The target is a response regulator transcription factor from Rhizobium meliloti.

Target sequence: MQRECPLSRRELSIVHLMSLGMTAKEIARETATSPNTVSSHIVTAKLKAGGKMTATGLVATALREGWIQ

Starting minibinder sequence: SGSKMGILIFAIEPKELVERLQEKLGAELISEEDGQYWLMSPKNILIIVKEAESEEEAEKFKPPEGYDFEKAVLDEEDAEEILEDLLEYLEQ

Folding the sequences together gives this model.
């Protein structure tokens, strides 16, 4: 049974863009915000996903759990 | 466990954030020095709160040895949303 998604819509949007290979700077430009804001959302997403992990680990977890396609 | 986790939070009003962390989480303030507030959460996550005065000064921060630190900046867009997510994670 897959885990219920703990990520917000904002976090999911960012993780999706990460899965497409975008950097925080590219995501910030795409979403009309700052790299610091994007990076902070990535931090909260990692914490919700289980804590200690890299950005790559976050994307892998989201795909494995079915939170993103 | 065996891992040490920390979170560095840059805030516009550090003292106000410290009070929220103490009230919301029951975090213990363990030191206050040089504009840095060190708190320990009940889950043993080290929380350091400070005000970033410039990009250069923010870049000078070095986390304590032996900790894996995440950094959140609460002085830009989405700051309250990000803080609420951090608090939710830090709660028991």
């Amino acid at each position: 049974m897959q885990r219920e998604c703990p990520l917000s819509r904002r976090e999911l949007s960012i993780v999706h863009l990460m899965s497409l290979g975008m950097t925080a700077k590219e995501i910030a430009r795409e979403t009309a915000t700052s790299p610091n804001t994007v990076s902070s959302h990535i931090v909260t997403a990692k914490l919700k996903a289980g804590g200690k992990m890299t950005a790559t680990g976050l994307v892998a977890t989201a795909l494995r759990e079915g939170w993103i396609q | 466990s065996g891992s040490k986790m920390g979170i560095l939070i840059f805030a516009i009003e550090p003292k106000e954030l410290v009070e929220r962390l103490q009230e919301k989480l029951g975090a213990e303030l363990i030191s206050e020095e040089d504009g840095q507030y060190w708190l320990m959460s009940p889950k043993n996550i080290l929380i350091i709160v400070k005000e970033a005065e410039s990009e250069e000064e923010a870049e000078k921060f070095k986390p304590p040895e032996g900790y894996d630190f995440e950094k959140a900046v609460l002085d830009e867009e989405d700051a309250e949303e990000i803080l609420e997510d951090l608090l939710e994670y830090l709660e028991q």

All structures and effects on binding here are computed predictions, not measurements.

Binder E70 packs against target V43 and forms a salt bridge with K46, while binder V73 touches target N36 and makes a backbone hydrogen bond to S40. Is the E70A/V73G variant predicted to outperform the starting design, our first reference?

Result: No, it underperforms badly, with no reliable bound structure. Glycine may loosen the strand that meets target S40, and alanine cannot form a salt bridge.

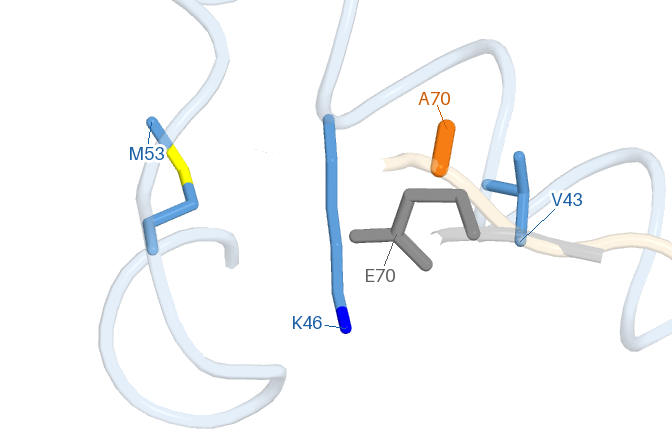
E70A near target V43, K46 and M53, with the old side chain gray, the new one orange and target residues blue. Throughout, dashed lines are the polar contacts of just the one model drawn; some don't hold up in repeat predictions, and the text doesn't count them.

Binder E77 hydrogen-bonds to target T33, and binder L86 rests on target T44. Does E77K/L86K help, hurt or leave binding unchanged?

Result: It hurts predicted binding greatly, and the binder's placement becomes uncertain. One replacement reverses a charge, while the other probably puts a charge where a nonpolar side chain fits better.

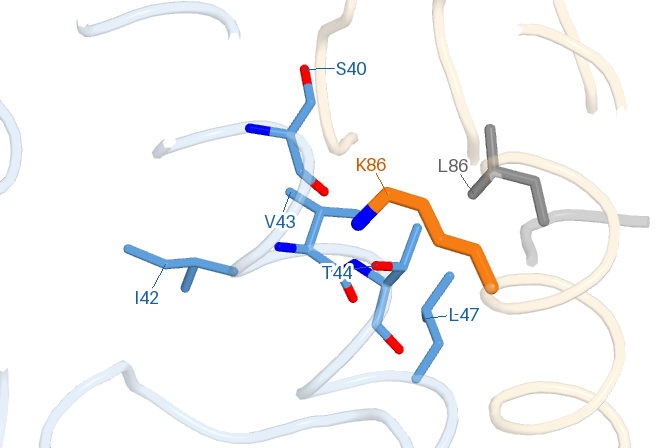
L86K, overlaid on the reference pose, near target V43, T44 and L47.

Binder E81 grazes target S8, R10 and H41. Binder D85 touches target T44 and pairs with K48, close to the like-charged E11. What is the binding outcome of E81D/D85E?

Result: A large predicted reduction, with no dependable complex. Both charges are preserved, so side-chain length may matter at one or both positions.

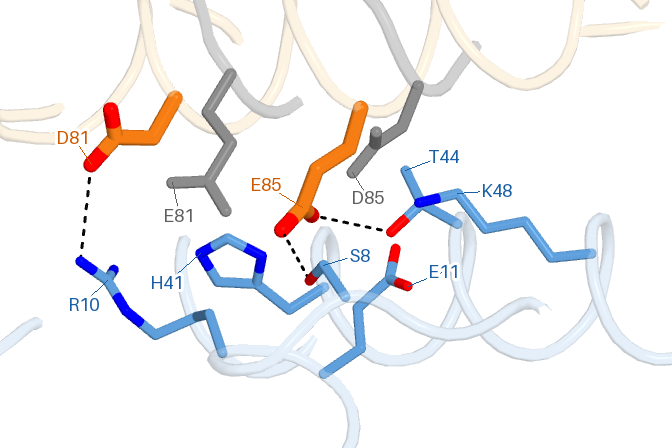
E81D and D85E near target R10, E11, H41 and K48.

Binder E70 and D85 form salt bridges with target K46 and K48, respectively. Does the E70R/D85S variant outperform the reference?

Result: No, they are predicted to perform alike, so the reference stays. Binder R70 keeps the packing on target V43, and S85 hydrogen-bonds to target E11 and K48. Binder E88 picks up target K48 and E81 engages target S8 and R10, perhaps offsetting the lost bridges.

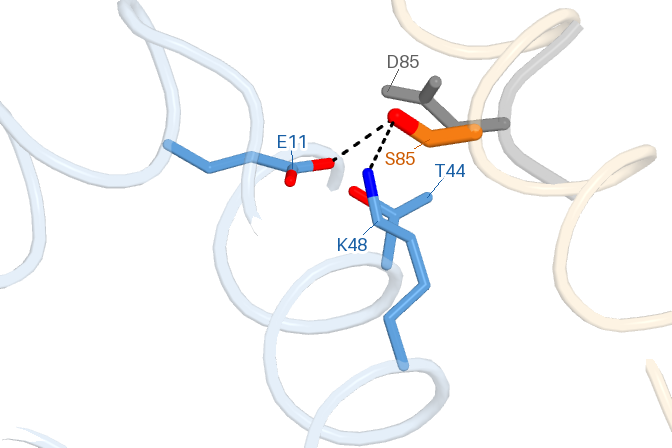
D85S beside target E11, T44 and K48.

Binder D68 pairs with target K52, K71 skims target S40 and V43, and E76 hydrogen-bonds to target S34. Is D68E/K71L/E76K helpful, harmful or neutral?

Result: Very harmful in the prediction. Without a trustworthy bound structure, the contacts cannot show which replacement is responsible.

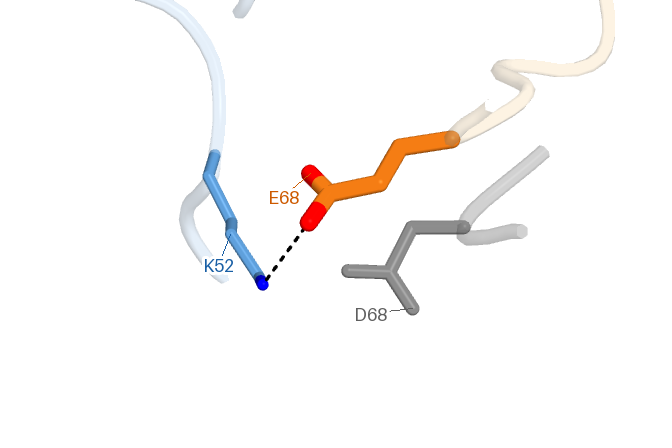
D68E beside target K52.

Binder G2 has no stable partner, A72 brushes target S40, and V73 meets target N36 and S40. What is the binding outcome of G2N/A72M/V73I?

Result: A predicted improvement, and this variant becomes the reference. Binder M72 packs against target S40 and V43, I73 keeps valine's contacts, and N2 stays free. Nearby contacts shift too, with binder D85 reaching target S8 and L86 easing off target T44. Methionine plausibly fills space that alanine leaves empty, though its effect is not isolated.

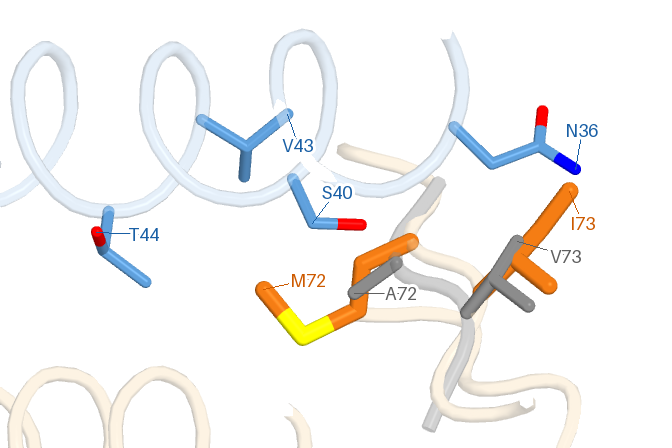
A72M and V73I against target N36, S40, V43 and T44.

Binder E55 grazes target N36, E70 meets target V43 and K46, and Y89 lies against target L47 and K48. Does E55Q/E70R/Y89E outperform the reference?

Result: No, it is predicted to underperform severely, with no clear docking position. Since E70R is tolerated alongside D85S, suspicion falls on Y89E, which trades an aromatic ring for a charge beside the target's nonpolar L47.

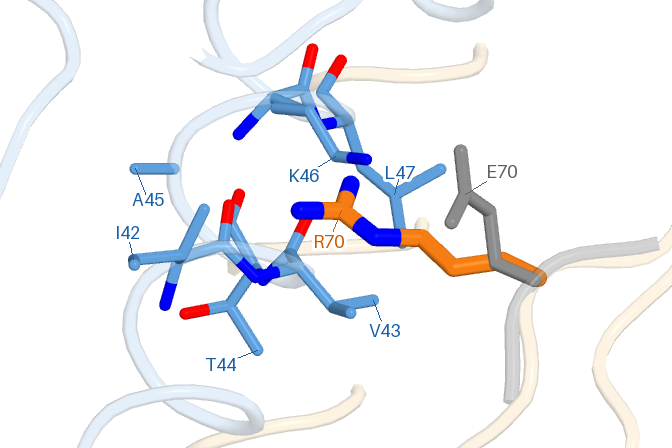
E70R, overlaid on the reference pose, near target V43, K46 and L47.

Binder D68 pairs with target K52, while D78 pairs with target R10, touches T37 and hydrogen-bonds to H41. Binder I82 covers target T37, S40 and H41. Does D68G/D78T/I82L help, hurt or make no difference?

Result: It hurts predicted binding sharply, leaving no credible complex. Removing two acids that face basic target residues is a likely cause, though leucine's different branching may contribute.

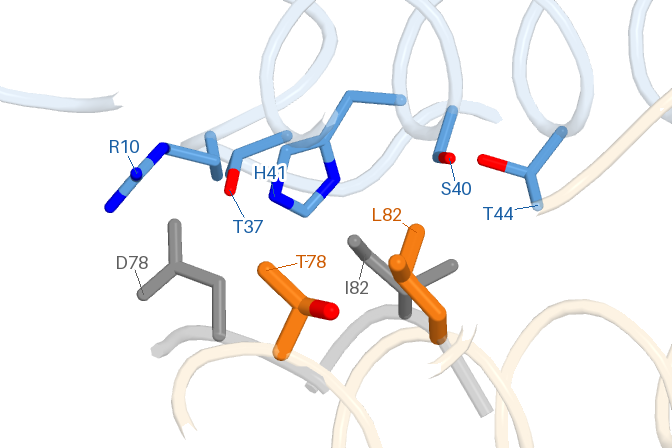
D78T and I82L near target R10, T37, S40 and H41.

Binder D68 and E88 form salt bridges with target K52 and K48, and binder L86 lightly touches target T44 and L47. What is the binding outcome of D68N/L86F/E88D?

Result: A large computed reduction. Binder F86 gains packing on target L47, but binder M5 loses it, and both bridges disappear. Neutral asparagine and shorter aspartate appear to serve those lysines poorly.

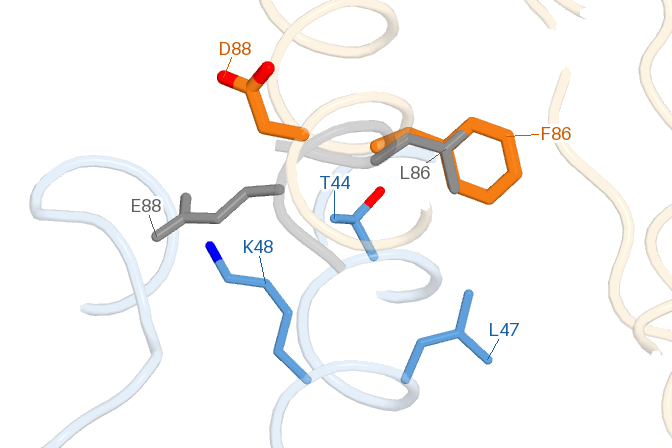
L86F and E88D near target T44, L47 and K48.

Binder D85 contacts target S8, T44 and K48 while pressing on the acidic E11. Binder Y89 covers target L47 and K48. Does D85S/Y89F outperform the reference?

Result: Yes, it is predicted to outperform, and it becomes the reference. Binder S85 hydrogen-bonds to target E11 and still touches T44, while F89 preserves the ring's packing. Relief of charge repulsion may contribute, but the two replacements are not tested separately.

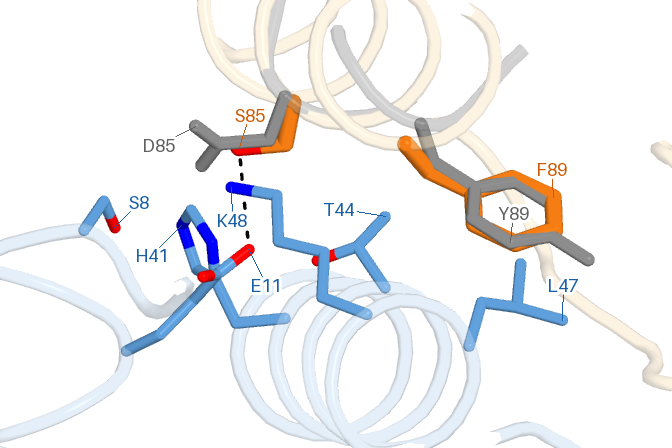
D85S and Y89F near target E11, T44, L47 and K48.

Binder M5 touches target L47, I82 touches target S40 and H41, and S85 meets target E11 and T44. How does M5I/I82V/S85Y rate: helps, hurts or neutral?

Result: It hurts modelled binding greatly. Binder Y85 spreads over target S8, R10, E11, H41 and T44 but lacks serine's hydrogen bond. Binder V82 keeps its partners, I5 only skims target L47, and E81 loses its packing on target R10. Tyrosine may be crowding this polar patch.

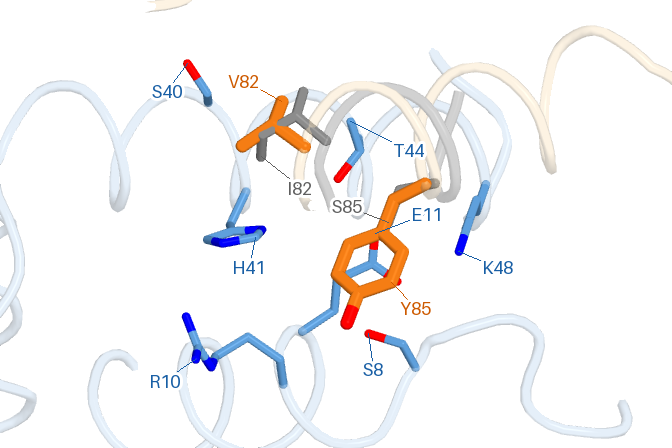
S85Y and I82V near target R10, E11, S40, H41 and T44.

Binder I82 sits on target S40 and H41, and F89 on target L47 and K48. What is the binding outcome of I82K/F89L?

Result: A steep predicted reduction, with the binding mode unresolved. Burying lysine in isoleucine's place is probably costly, and leucine offers less surface than a ring.

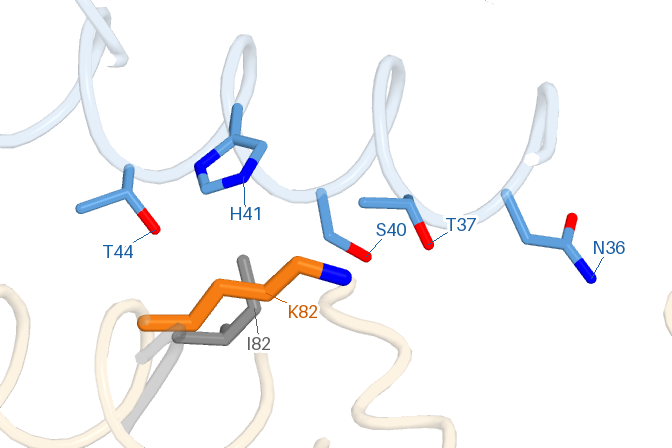
I82K near target T37, S40 and H41.

Binder I73 meets target N36 and S40, S85 meets target E11 and T44, and F89 meets target L47 and K48. Does I73V/S85D/F89Y, which restores three starting residues, outperform the reference?

Result: No, their predicted binding is alike, and the reference stays. Binder V73 and Y89 keep the same partners. Binder D85 regains its bonds to target S8 and K48, perhaps balancing repulsion from E11, so any preference for serine seems to depend on context.

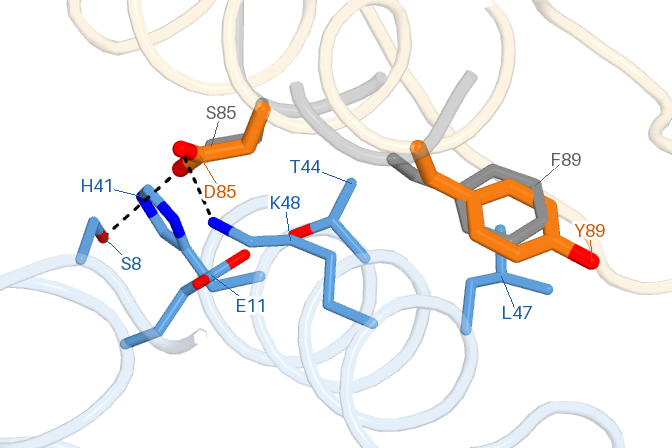
S85D and F89Y near target S8, E11, L47 and K48.

Binder M5 rests on target L47, while binder S3 and E57 make no lasting contact. Is S3N/M5L/E57A helpful, harmful or neutral?

Result: It helps predicted binding, and all three replacements enter the reference. Binder L5 still packs against target L47, N3 grazes target K52, and A57 has no partner. These contacts change too little to explain the gain.

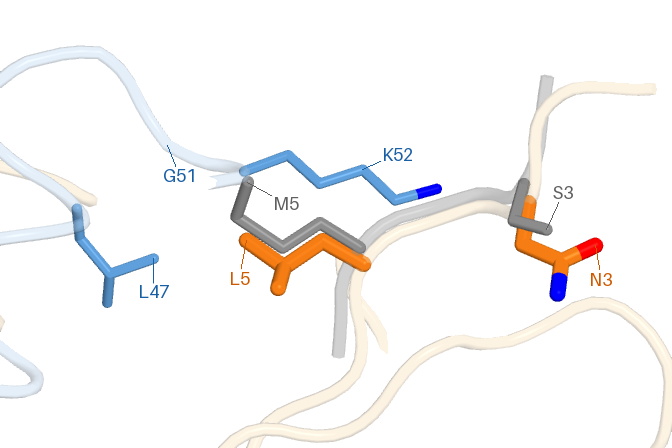
M5L and S3N near target L47, G51 and K52.

Binder I73 contacts target N36 and S40, D78 engages target R10, T37 and H41, and S85 now hydrogen-bonds to target E11 and K48. What is the binding outcome of I73H/D78L/S85I?

Result: A large predicted reduction, without a convincing bound arrangement. Leucine and isoleucine cannot supply the polar bonds they replace, a likely cost, while histidine's share is unknown.

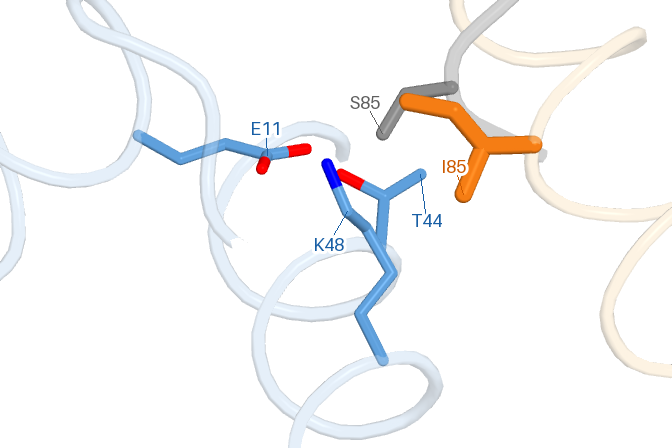
S85I beside target E11, T44 and K48.

Binder K4 has no regular partner, and E88 forms a salt bridge with target K48. Does K4P/E88A outperform the reference?

Result: No, they are expected to bind alike, and neither replacement is kept. Binder P4 stays free and the bridge is lost. New hydrogen bonds from binder S1 to target K52 and binder E55 to target N36 may compensate.

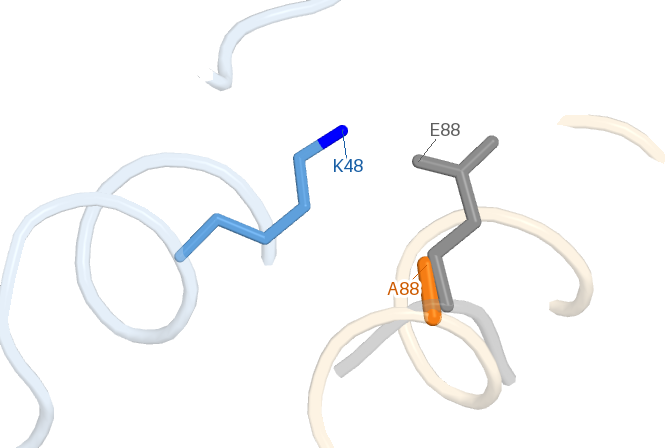
E88A beside target K48.

Binder E70 contacts target V43 and K46, while L86 brushes target T44 and L47. Does E70A/L86P help, hurt or leave binding unchanged?

Result: It hurts severely in the prediction, and the binder cannot be placed reliably. Proline probably disrupts the helix that carries much of the interface, and alanine gives up most of the side chain at position 70.

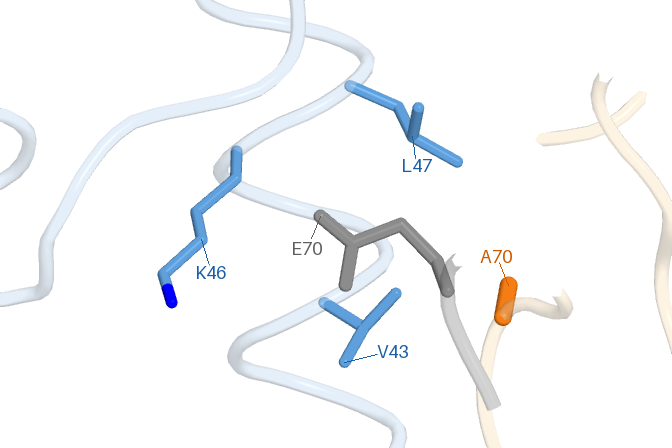
E70A near target V43, K46 and L47.

Binder I12 makes no consistent contact, while E77 touches target T33 and T37 and hydrogen-bonds to the backbone of S34. What is the binding outcome of I12K/E77K?

Result: A predicted reduction. Neither lysine engages the target, and binder D78 loses target R10 and H41, although binder D75 and E81 pick up target S34 and R10. The charge reversal probably rearranges this loop's grip.

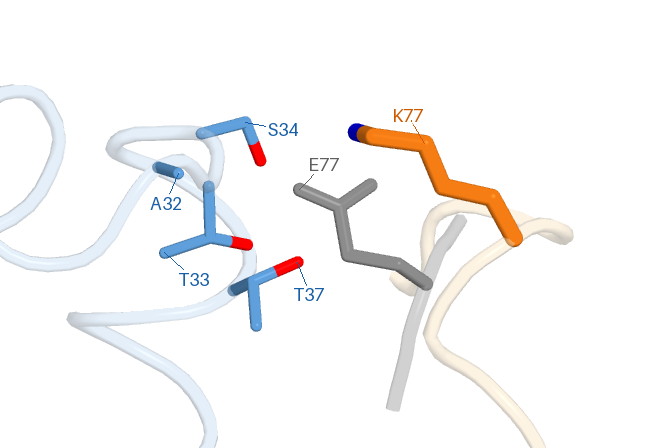
E77K near target T33, S34 and T37.

Binder M72 covers target S40 and V43, S85 hydrogen-bonds to target E11 and K48, and E88 pairs with that same lysine. Does M72L/S85P/E88D outperform the reference?

Result: No, it is predicted to underperform by far. Binder L72 keeps its packing, but P85 loses the hydrogen bonds, D88 loses the salt bridge, and binder E77 and D78 release target T33, S34 and R10. Proline may also distort the helix.

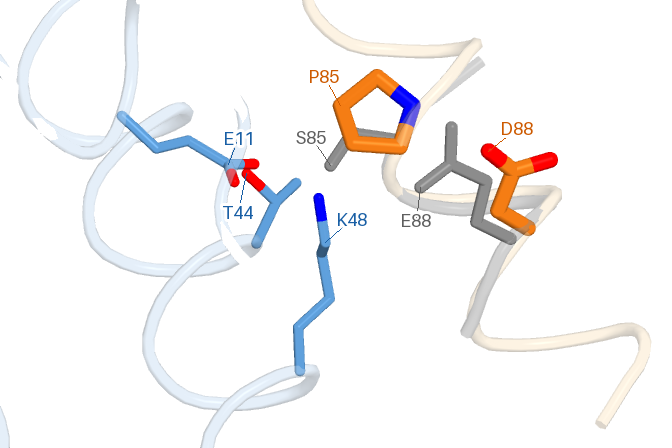
S85P and E88D near target E11, T44 and K48.

The best design carries G2N, S3N, M5L, E57A, A72M, V73I, D85S and Y89F. It has a confidently modelled interface and is predicted to bind far better than the start.

Final sequence: SNNKLGILIFAIEPKELVERLQEKLGAELISEEDGQYWLMSPKNILIIVKEAESEEAAEKFKPPEGYDFEKMILDEEDAEEILESLLEFLEQ

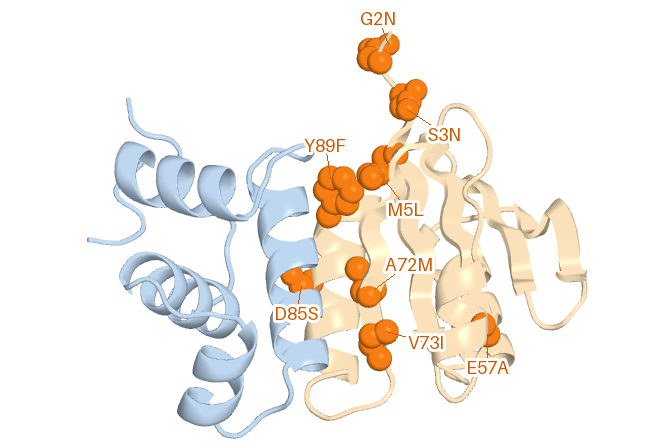
The final complex, with the target pale blue, the binder pale orange and side chains that differ from the start as orange spheres.

Against this target, the predictions favor nonpolar packing along the target's N36 to K48 stretch. That means binder M72 on target S40 and V43, isoleucine or valine at 73 on target N36, I82 on target S40 and H41, and both L5 and an aromatic ring at 89 on target L47.

Around that core, they favor acids: binder D68, E70 and D78 facing target K52, K46 and R10, and binder E77 at the target's T33 and S34 loop. Position 85 suits a short polar residue, serine or aspartate, while the salt bridges at 70 and 88 can be spared when other contacts form. Because the replacements come in groups, individual preferences remain inferences, but the predictions argue against lysine at 77, 82 or 86, glycine at 73, bulk at 85, loss of the acid at 78, and proline in the interface helix.